The target is arsenate reductase from Helicobacter, possibly one domain of it: MTISLYGIKTCGSVKKAITLLQKHSIPFIFIDLKTHTPSKEQLALWIEQKGIEIVLNTKGTTYKTLKKDGKITDTILNATLQMQINTLFDTPMLLKRPIITSDENLIIGYDESAILRLIHIFQQRKL

The binder is a 65-residue miniprotein, and it starts from this parent sequence: QSEDDYPYFRIKFKNNGGYQEVYYPRLPNYSEEDFEEFIRKARRRFPDAEEAGYDFEELRRRLRR

In silico complex, binder last:
């Protein structure tokens, strides 16, 4: 089982998730969203599994700036899947962070109980 | 200087204009075989990536026990 964490190192929620994984001695791959864009296929899977309301960060500076500049509107929440994928692909900084993946596990945003459950699964398989 | 106190090895894989980082614990209970398997999986996900950190060979030496 290989754990991957997508995020931005300066993000507080990402730092908390990294710290929690480190506290429990979990090996993981960090994927920097500033230099790596998830594929459209991967974005589709995340939106289908969690919904756009979970995947899209509407409360962050990027969304607010794009909305102020007229480049995005709240109608994106009810747009087609393809339009939602394209929006996130063009601007990965709109993704809610962290995104933590392993095999069939997906956690979006800092959810301490979900992360602890994933850590437990890892520790059972490793031991 | 204080990198030896950090609880993880940080190994970078450089690819087309970006980096992915591997965080692997410095604990003695993680074997070299466990590390090599983890690295093989990371390389399969980023087949064009090159190693770009200096921790990689040091990590192998410490985990060889």

Every structure and every binding outcome described here comes from a structure prediction model, not from an experiment.

The site centers on a target strand, F28 to D32. Beside it lie a helix that includes I18, L21 and Q22, the loop S25 to P27, and the chain's end near K126. K9 adds a positive charge. The binder lines up its third strand with the target's: E21 and Y23 make backbone-to-backbone H-bonds with F30 and F28. Its first helix brings F38, A42 and R45 to the surface, and Y8, P25 and Y30 surround the S25–P27 loop.

In each round, mutations are made to the parent sequence, which is replaced only if the variant is predicted to bind better.

### Round 1: Y23G and F38Y

Y23G with F38Y vs. the parent sequence, predicted binding: advantage to the parent, which stays. In the parent, binder Y23 H-bonds to target K9 and packs on F28 and F30, while F38 on the first helix packs on T2, P27, F28 and I29. The variant's model places neither new residue reliably. Glycine has no side chain to replace Y23's contacts, and the hydroxyl added at 38 probably sits poorly among mostly nonpolar neighbors. The pair can't be separated.

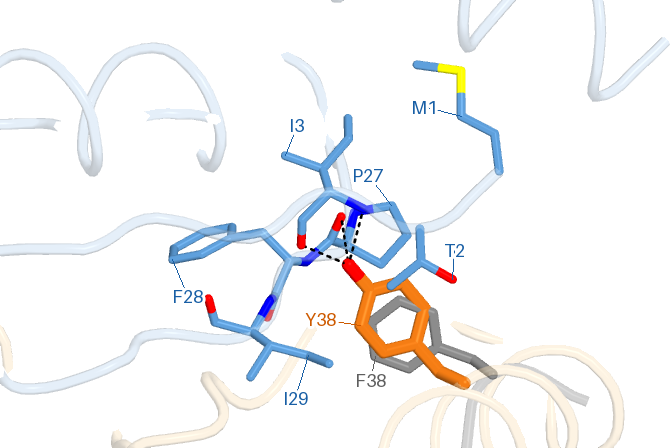
Close-up of F38Y near target residues T2, P27, F28 and I29, with the old side chain in gray, the new one in orange and the target in blue. In every panel, a dashed line is a polar contact in that particular model; a bond that most other predictions lack is treated as absent in the text.

### Round 2: Y19F and F38I

Predicted binding of this binder to the target, given Y19F and F38I, drops, and the parent sequence is kept. Y19, on the third strand, makes only slight contact with target D32 and T35, so there is little there to lose. F38 has more at stake against T2, P27, F28 and I29. Isoleucine is nonpolar but smaller and has no ring, which may leave that surface less well covered. The new interface is not modelled with confidence.

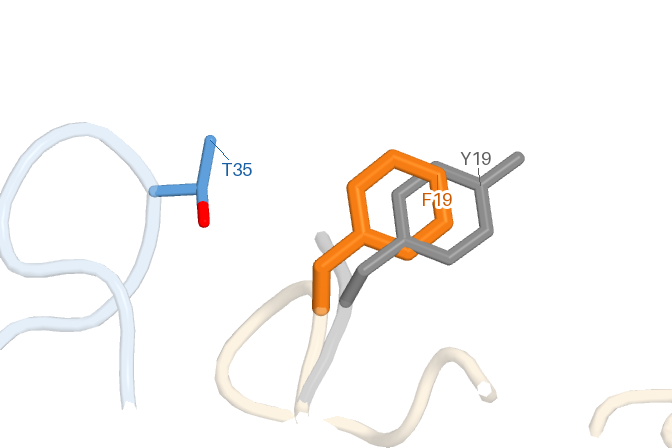
Close-up of Y19F beside target residue T35.

### Round 3: Y8M and F38W

Should Y8M and F38W be made, recognition of the target is predicted to deteriorate; the parent sequence stands. The side chain of Y8, on the second strand, H-bonds to the backbone of target L21 and I26 and packs on Q22, S25 and I26. Methionine can't make those H-bonds, a likely part of the loss. At 38, tryptophan keeps an aromatic ring but is bulkier than phenylalanine. The model is unsure where either new side chain goes.

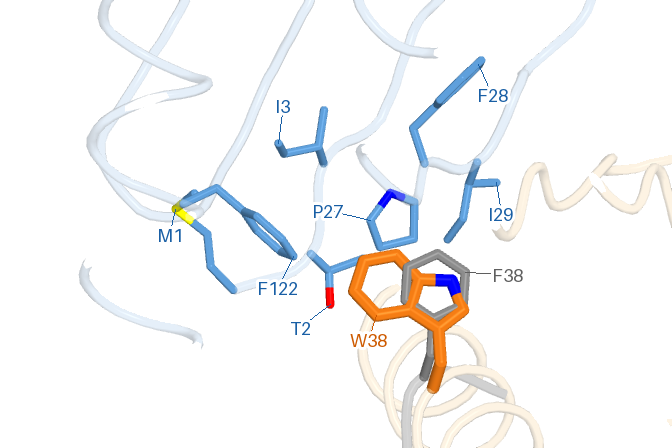
Close-up of F38W near target residues T2, P27, F28 and I29.

### Round 4: Y8F and Y23L

If I had to sum up the predicted effect of Y8F with Y23L in a word, it'd be "worse", so the parent sequence remains. Y8F is a small change: the ring stays and only the hydroxyl goes, but with it go the H-bonds to the backbone of L21 and I26. Y23L also removes a hydroxyl, the one that reaches K9. Losing polar partners at both positions is a reasonable explanation, though the variant's own contacts are too uncertain to confirm it.

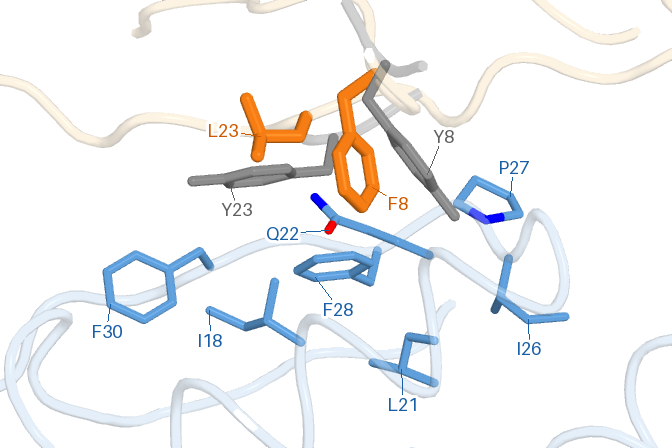
Close-up of Y8F and Y23L laid onto the earlier design's pose, near target residues L21, Q22, I26, F28 and F30.

### Round 5: P25A and A42P

P25A with A42P vs. the parent sequence, predicted binding: advantage to the parent, which carries on. P25, at the end of the third strand, packs on target S25, I26 and P27; alanine offers less surface for that. A42 sits within the first helix and packs on I29. Proline commonly disrupts helices, so A42P may disturb the neighboring contacts too. Which mutation costs more is unknown, as the variant has no dependable modelled interface.

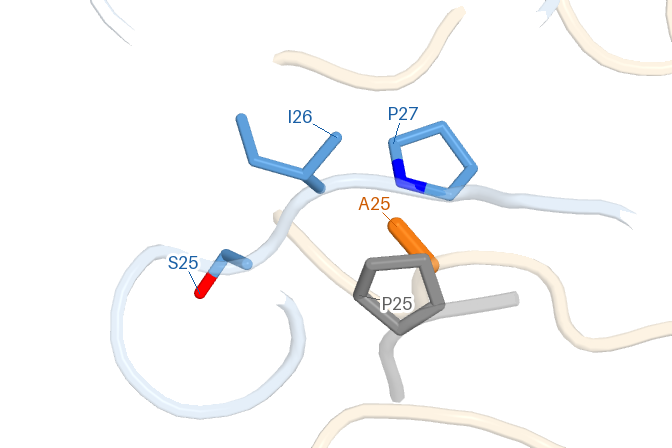
Close-up of P25A near target residues S25, I26 and P27.

### Round 6: P25L, F38Y and R45Y

Binding to the target, given P25L, F38Y and R45Y, is predicted to drop, and the parent sequence holds. P25 loses its compact ring to a longer, more flexible side chain facing S25, I26 and P27. F38Y again puts a hydroxyl beside P27, F28 and I29. R45, further along the helix, H-bonds to target S4, and tyrosine would have to replace that contact with a very different shape. With three changes and no clear pose, the blame stays shared.

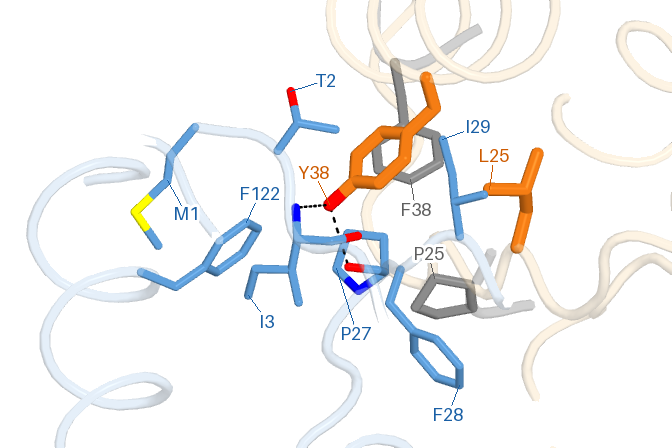
Close-up of P25L and F38Y near target residues P27, F28, I29 and F122.

### Round 7: Y30R and F46Y

Should Y30R and F46Y be made, recognition is predicted to deteriorate, leaving the parent sequence in place. Y30, in a loop, H-bonds through its side chain to the backbone of target S25 and packs on P27 and K126. Arginine brings a positive charge close to K126, which is also positive, so repulsion is plausible. F46 packs on I31 and H36, and F46Y adds a polar group there. Neither replacement is confidently positioned.

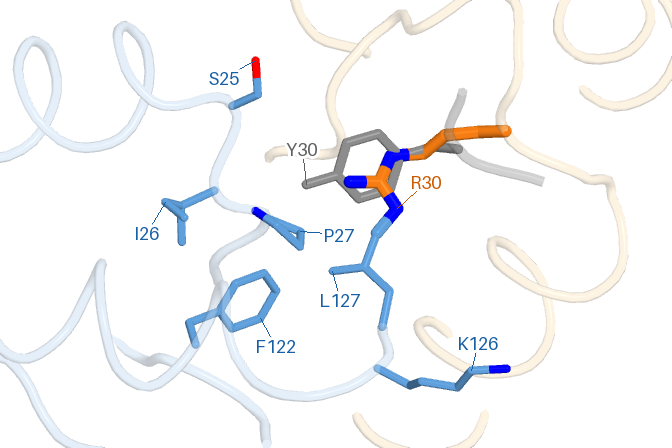
Close-up of Y30R near target residues S25, P27 and K126.

### Round 8: Y6F and P25E

In a word, the predicted effect of Y6F with P25E is "worse", and the parent sequence is retained. Y6, in a loop near the binder's start, H-bonds to target Q22; phenylalanine has no hydroxyl to do so. P25E swaps a compact nonpolar residue for a charged one against S25, I26 and P27, where no positive partner is seen. Either could contribute, and the uncertain model doesn't say which.

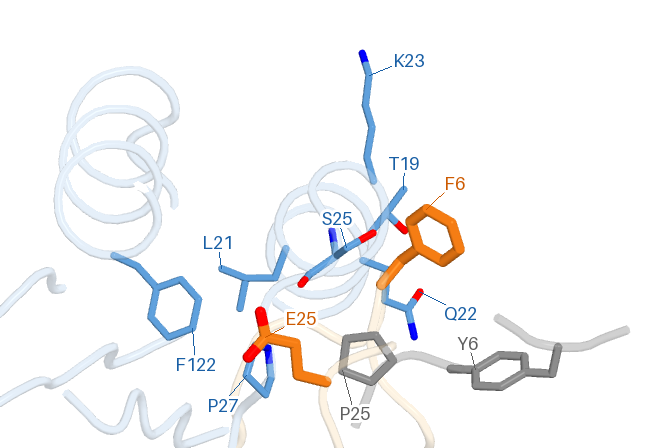
Close-up of Y6F and P25E laid onto the earlier design's pose, near target residues Q22, S25 and P27.

### Round 9: G18S, Y19N and Q20F

G18S, Y19N and Q20F vs. the parent sequence, predicted binding: advantage to the variant, which becomes the new parent. These neighbors on the third strand previously made only faint contacts. Now the side chain of S18 H-bonds to the backbone of target T35. N19 pairs backbone to backbone with D32, and its backbone also H-bonds to T35. F20 packs on I29 and I31, where a nonpolar ring plausibly suits the surface better than polar glutamine. The three arrive together, so the credit is shared.

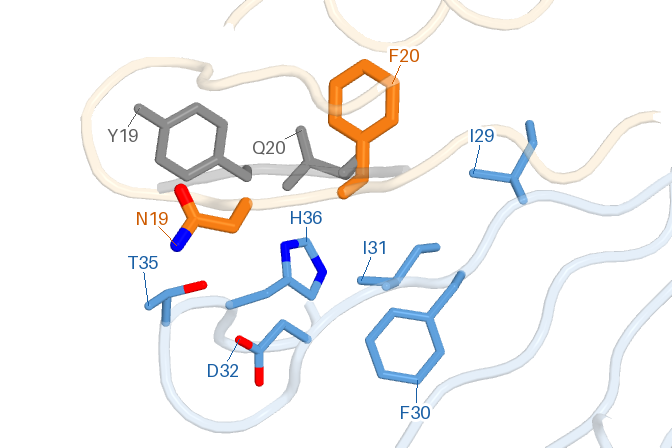
Close-up of Y19N and Q20F near target residues I29, I31, D32 and T35.

### Round 10: E21R and Y23W

Predicted binding, given E21R and Y23W, drops, and the round 9 parent sequence stays. E21 forms a salt bridge with target K9, and Y23 H-bonds to the same lysine while packing on Q22, F28 and F30. E21R sets a positive charge against a positive charge, so repulsion is the likely problem. Tryptophan keeps an aromatic ring at 23 but lacks tyrosine's hydroxyl. The variant's contacts can't be read with confidence.

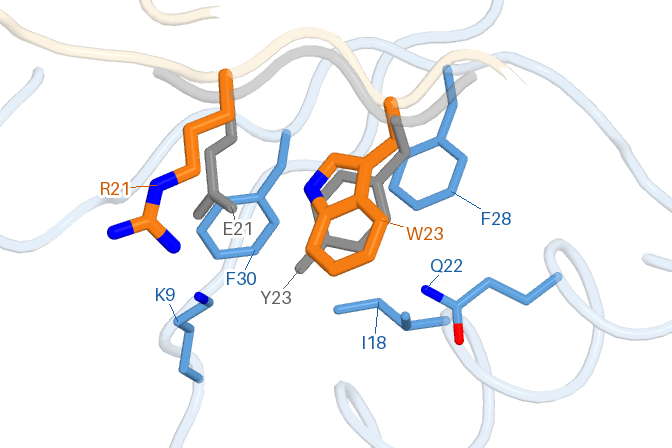
Close-up of E21R and Y23W near target residues K9, Q22, F28 and F30.

### Round 11: E21G, F38H and F46L

Should E21G, F38H and F46L be made, recognition is predicted to deteriorate greatly; the parent sequence is unchanged. E21G removes the negative charge that meets K9. F38H puts a more polar ring against T2, P27, F28 and I29. F46L keeps a nonpolar side chain near I31 but gives up the aromatic ring. Losing the salt bridge is a plausible large cost, but with three mutations and no trustworthy pose it can't be singled out.

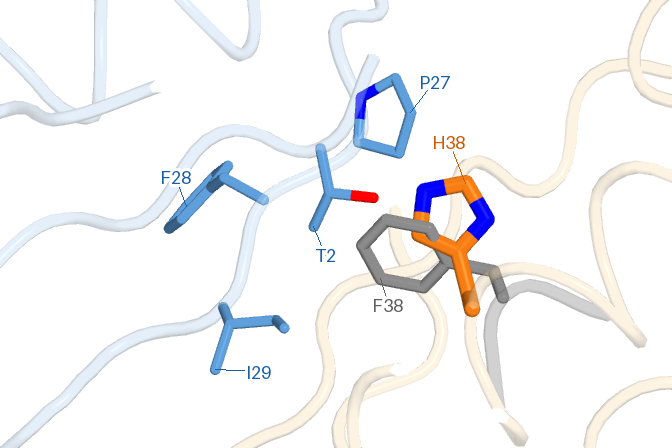
Close-up of F38H near target residues T2, P27, F28 and I29.

### Round 12: E3V and K41R

Summed up in a word, the predicted effect of E3V with K41R is "better", and both mutations join the parent sequence. The contacts don't explain why. Residue 3 has no steady target contact before or after, and R41 only grazes M1 and T2, much as K41 grazed T2. Meanwhile Y30 loses its H-bond to the backbone of S25 and its packing on P27.

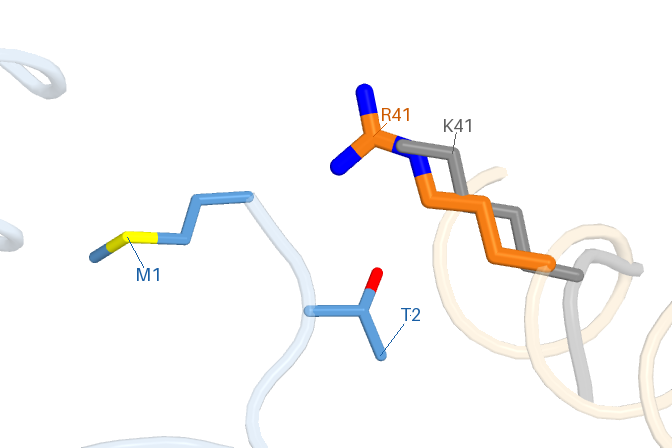
Close-up of K41R near target residues M1 and T2.

### Round 13: S2L and A42F

S2L with A42F vs. the parent sequence, predicted binding: a large advantage to the variant, which becomes the parent. Here too the contacts fall short of an explanation. L2 has no steady contact with the target, and F42 merely brushes I29. F46 now packs on I29, but F20 no longer does, and F38 keeps P27 while losing T2 and F28. The benefit may lie within the binder itself, which these contacts can't show.

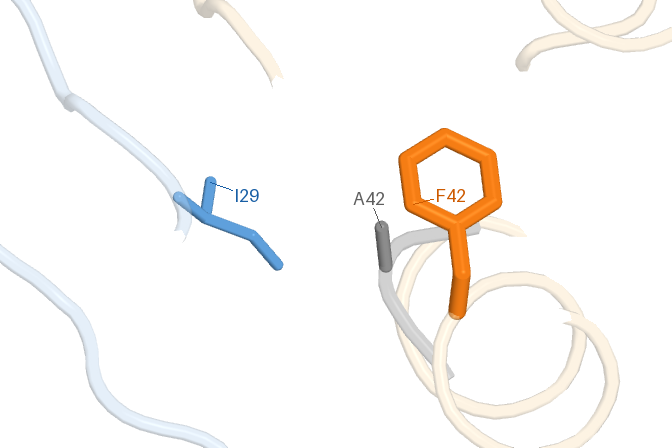
Close-up of A42F near target residue I29.

### Round 14: F38M and L59A

Predicted binding, given F38M and L59A, drops sharply, so the round 13 parent sequence stays. M38 still packs on P27 and even adds F28. Y6 gains packing on Q22 and K23, and F42 on I29, while F46 loses I29. A count of neighbors would not foretell this result. Methionine's flexible, ringless side chain may be a poorer fit, but L59A, away from the target on the second helix, could matter as well.

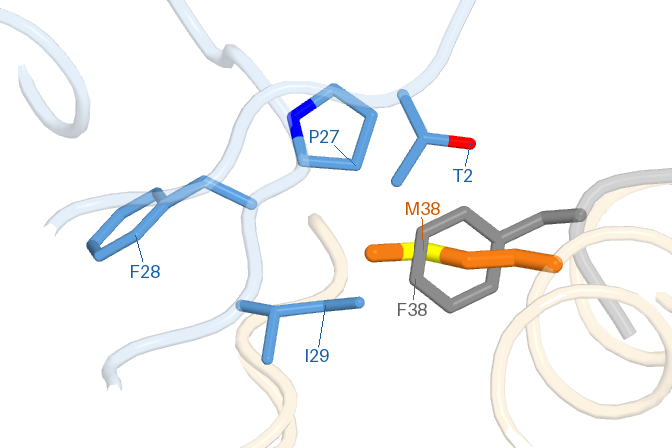
Close-up of F38M near target residues P27, F28 and I29.

### Round 15: E33A and R62A

Should E33A and R62A be made, recognition is predicted to deteriorate greatly, and the parent sequence remains. Neither residue steadily touches the target, before or after, and Y23 even gains packing on Q22. The interface therefore offers no reason for the loss. Both mutations remove a charge, so an effect on the binder's own fold is possible but unproven.

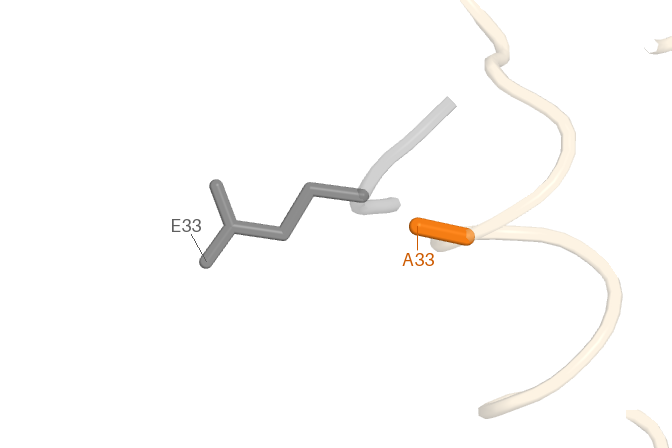
Close-up of E33A, with no target residue close enough to be drawn.

### Round 16: F38M and R45Q

In a word, the predicted effect of F38M with R45Q is "worse", and by a wide margin; the parent sequence is kept. R45 H-bonds to target S4, but Q45, shorter and uncharged, makes no steady contact. M38 packs on P27 and F28. Several contacts appear elsewhere, including E21 on F30 and a backbone H-bond from N29 to K126, yet they don't rescue the prediction. The lost S4 contact is a likely contributor, not a proven one.

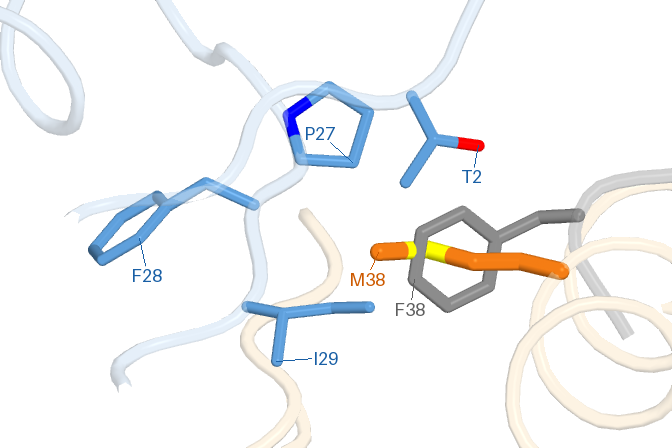
Close-up of F38M near target residues P27, F28 and I29.

### Round 17: Y24L and F38M

Y24L with F38M vs. the parent sequence, predicted binding: a large advantage to the parent, which stays. Y24 packs on target P27, and the smaller, ringless L24 loses that contact. M38 again touches P27 and F28, while F46 gives up I29. The loss of an aromatic side chain at both positions may explain the drop, though the two can't be told apart.

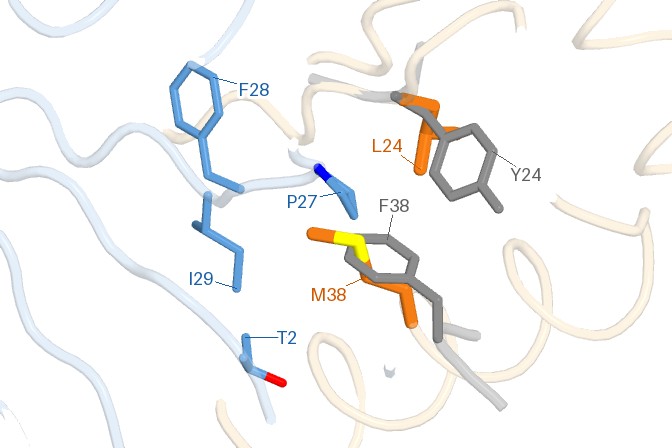
Close-up of F38M and Y24L near target residues P27, F28 and I29.

### The final design

The best design is the round 13 variant, carrying S2L, E3V, G18S, Y19N, Q20F, K41R and A42F. It is predicted to bind far better than the starting sequence: QLVDDYPYFRIKFKNNGSNFEVYYPRLPNYSEEDFEEFIRRFRRRFPDAEEAGYDFEELRRRLRR

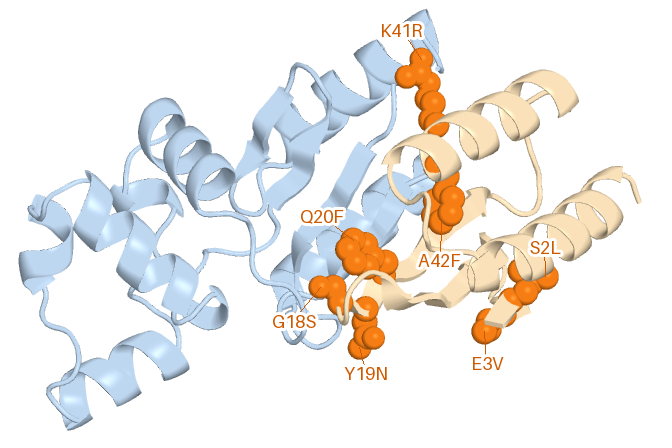
The whole final complex, with the target in pale blue, the binder in pale orange and the side chains that differ from the start as orange spheres.

### What this target wants from a binder

The predictions favor a binder strand that pairs with target F28–D32 and carries the right side chains. E21 supplies a negative charge for K9, and both replacements tried there, arginine and glycine, come in losing sets. Y23 offers a ring for F28 and F30 plus a hydroxyl for K9; glycine, leucine and tryptophan all lack that hydroxyl, and all fare worse in combination. At 18 to 20, serine, asparagine and phenylalanine help as a group.

Around the S25–P27 loop, the predictions favor tyrosine at 8 and 30, where the side chain can both pack and H-bond to the target's backbone, and proline at 25, where smaller, longer and charged replacements all appear in losing sets. Y24 seems worth keeping for P27.

On the helix, phenylalanine at 38 is the most tested choice: tyrosine, isoleucine, tryptophan, histidine and methionine all lose, though always with a partner mutation. R45 seems useful for S4. At 42, phenylalanine appears in a winning pair and proline in a losing one.

The predictions advise against placing positive charge near K9 or K126, stripping hydroxyls that have a polar partner, and judging a mutation by contacts alone. Some of the larger predicted shifts involve residues that hardly touch the target.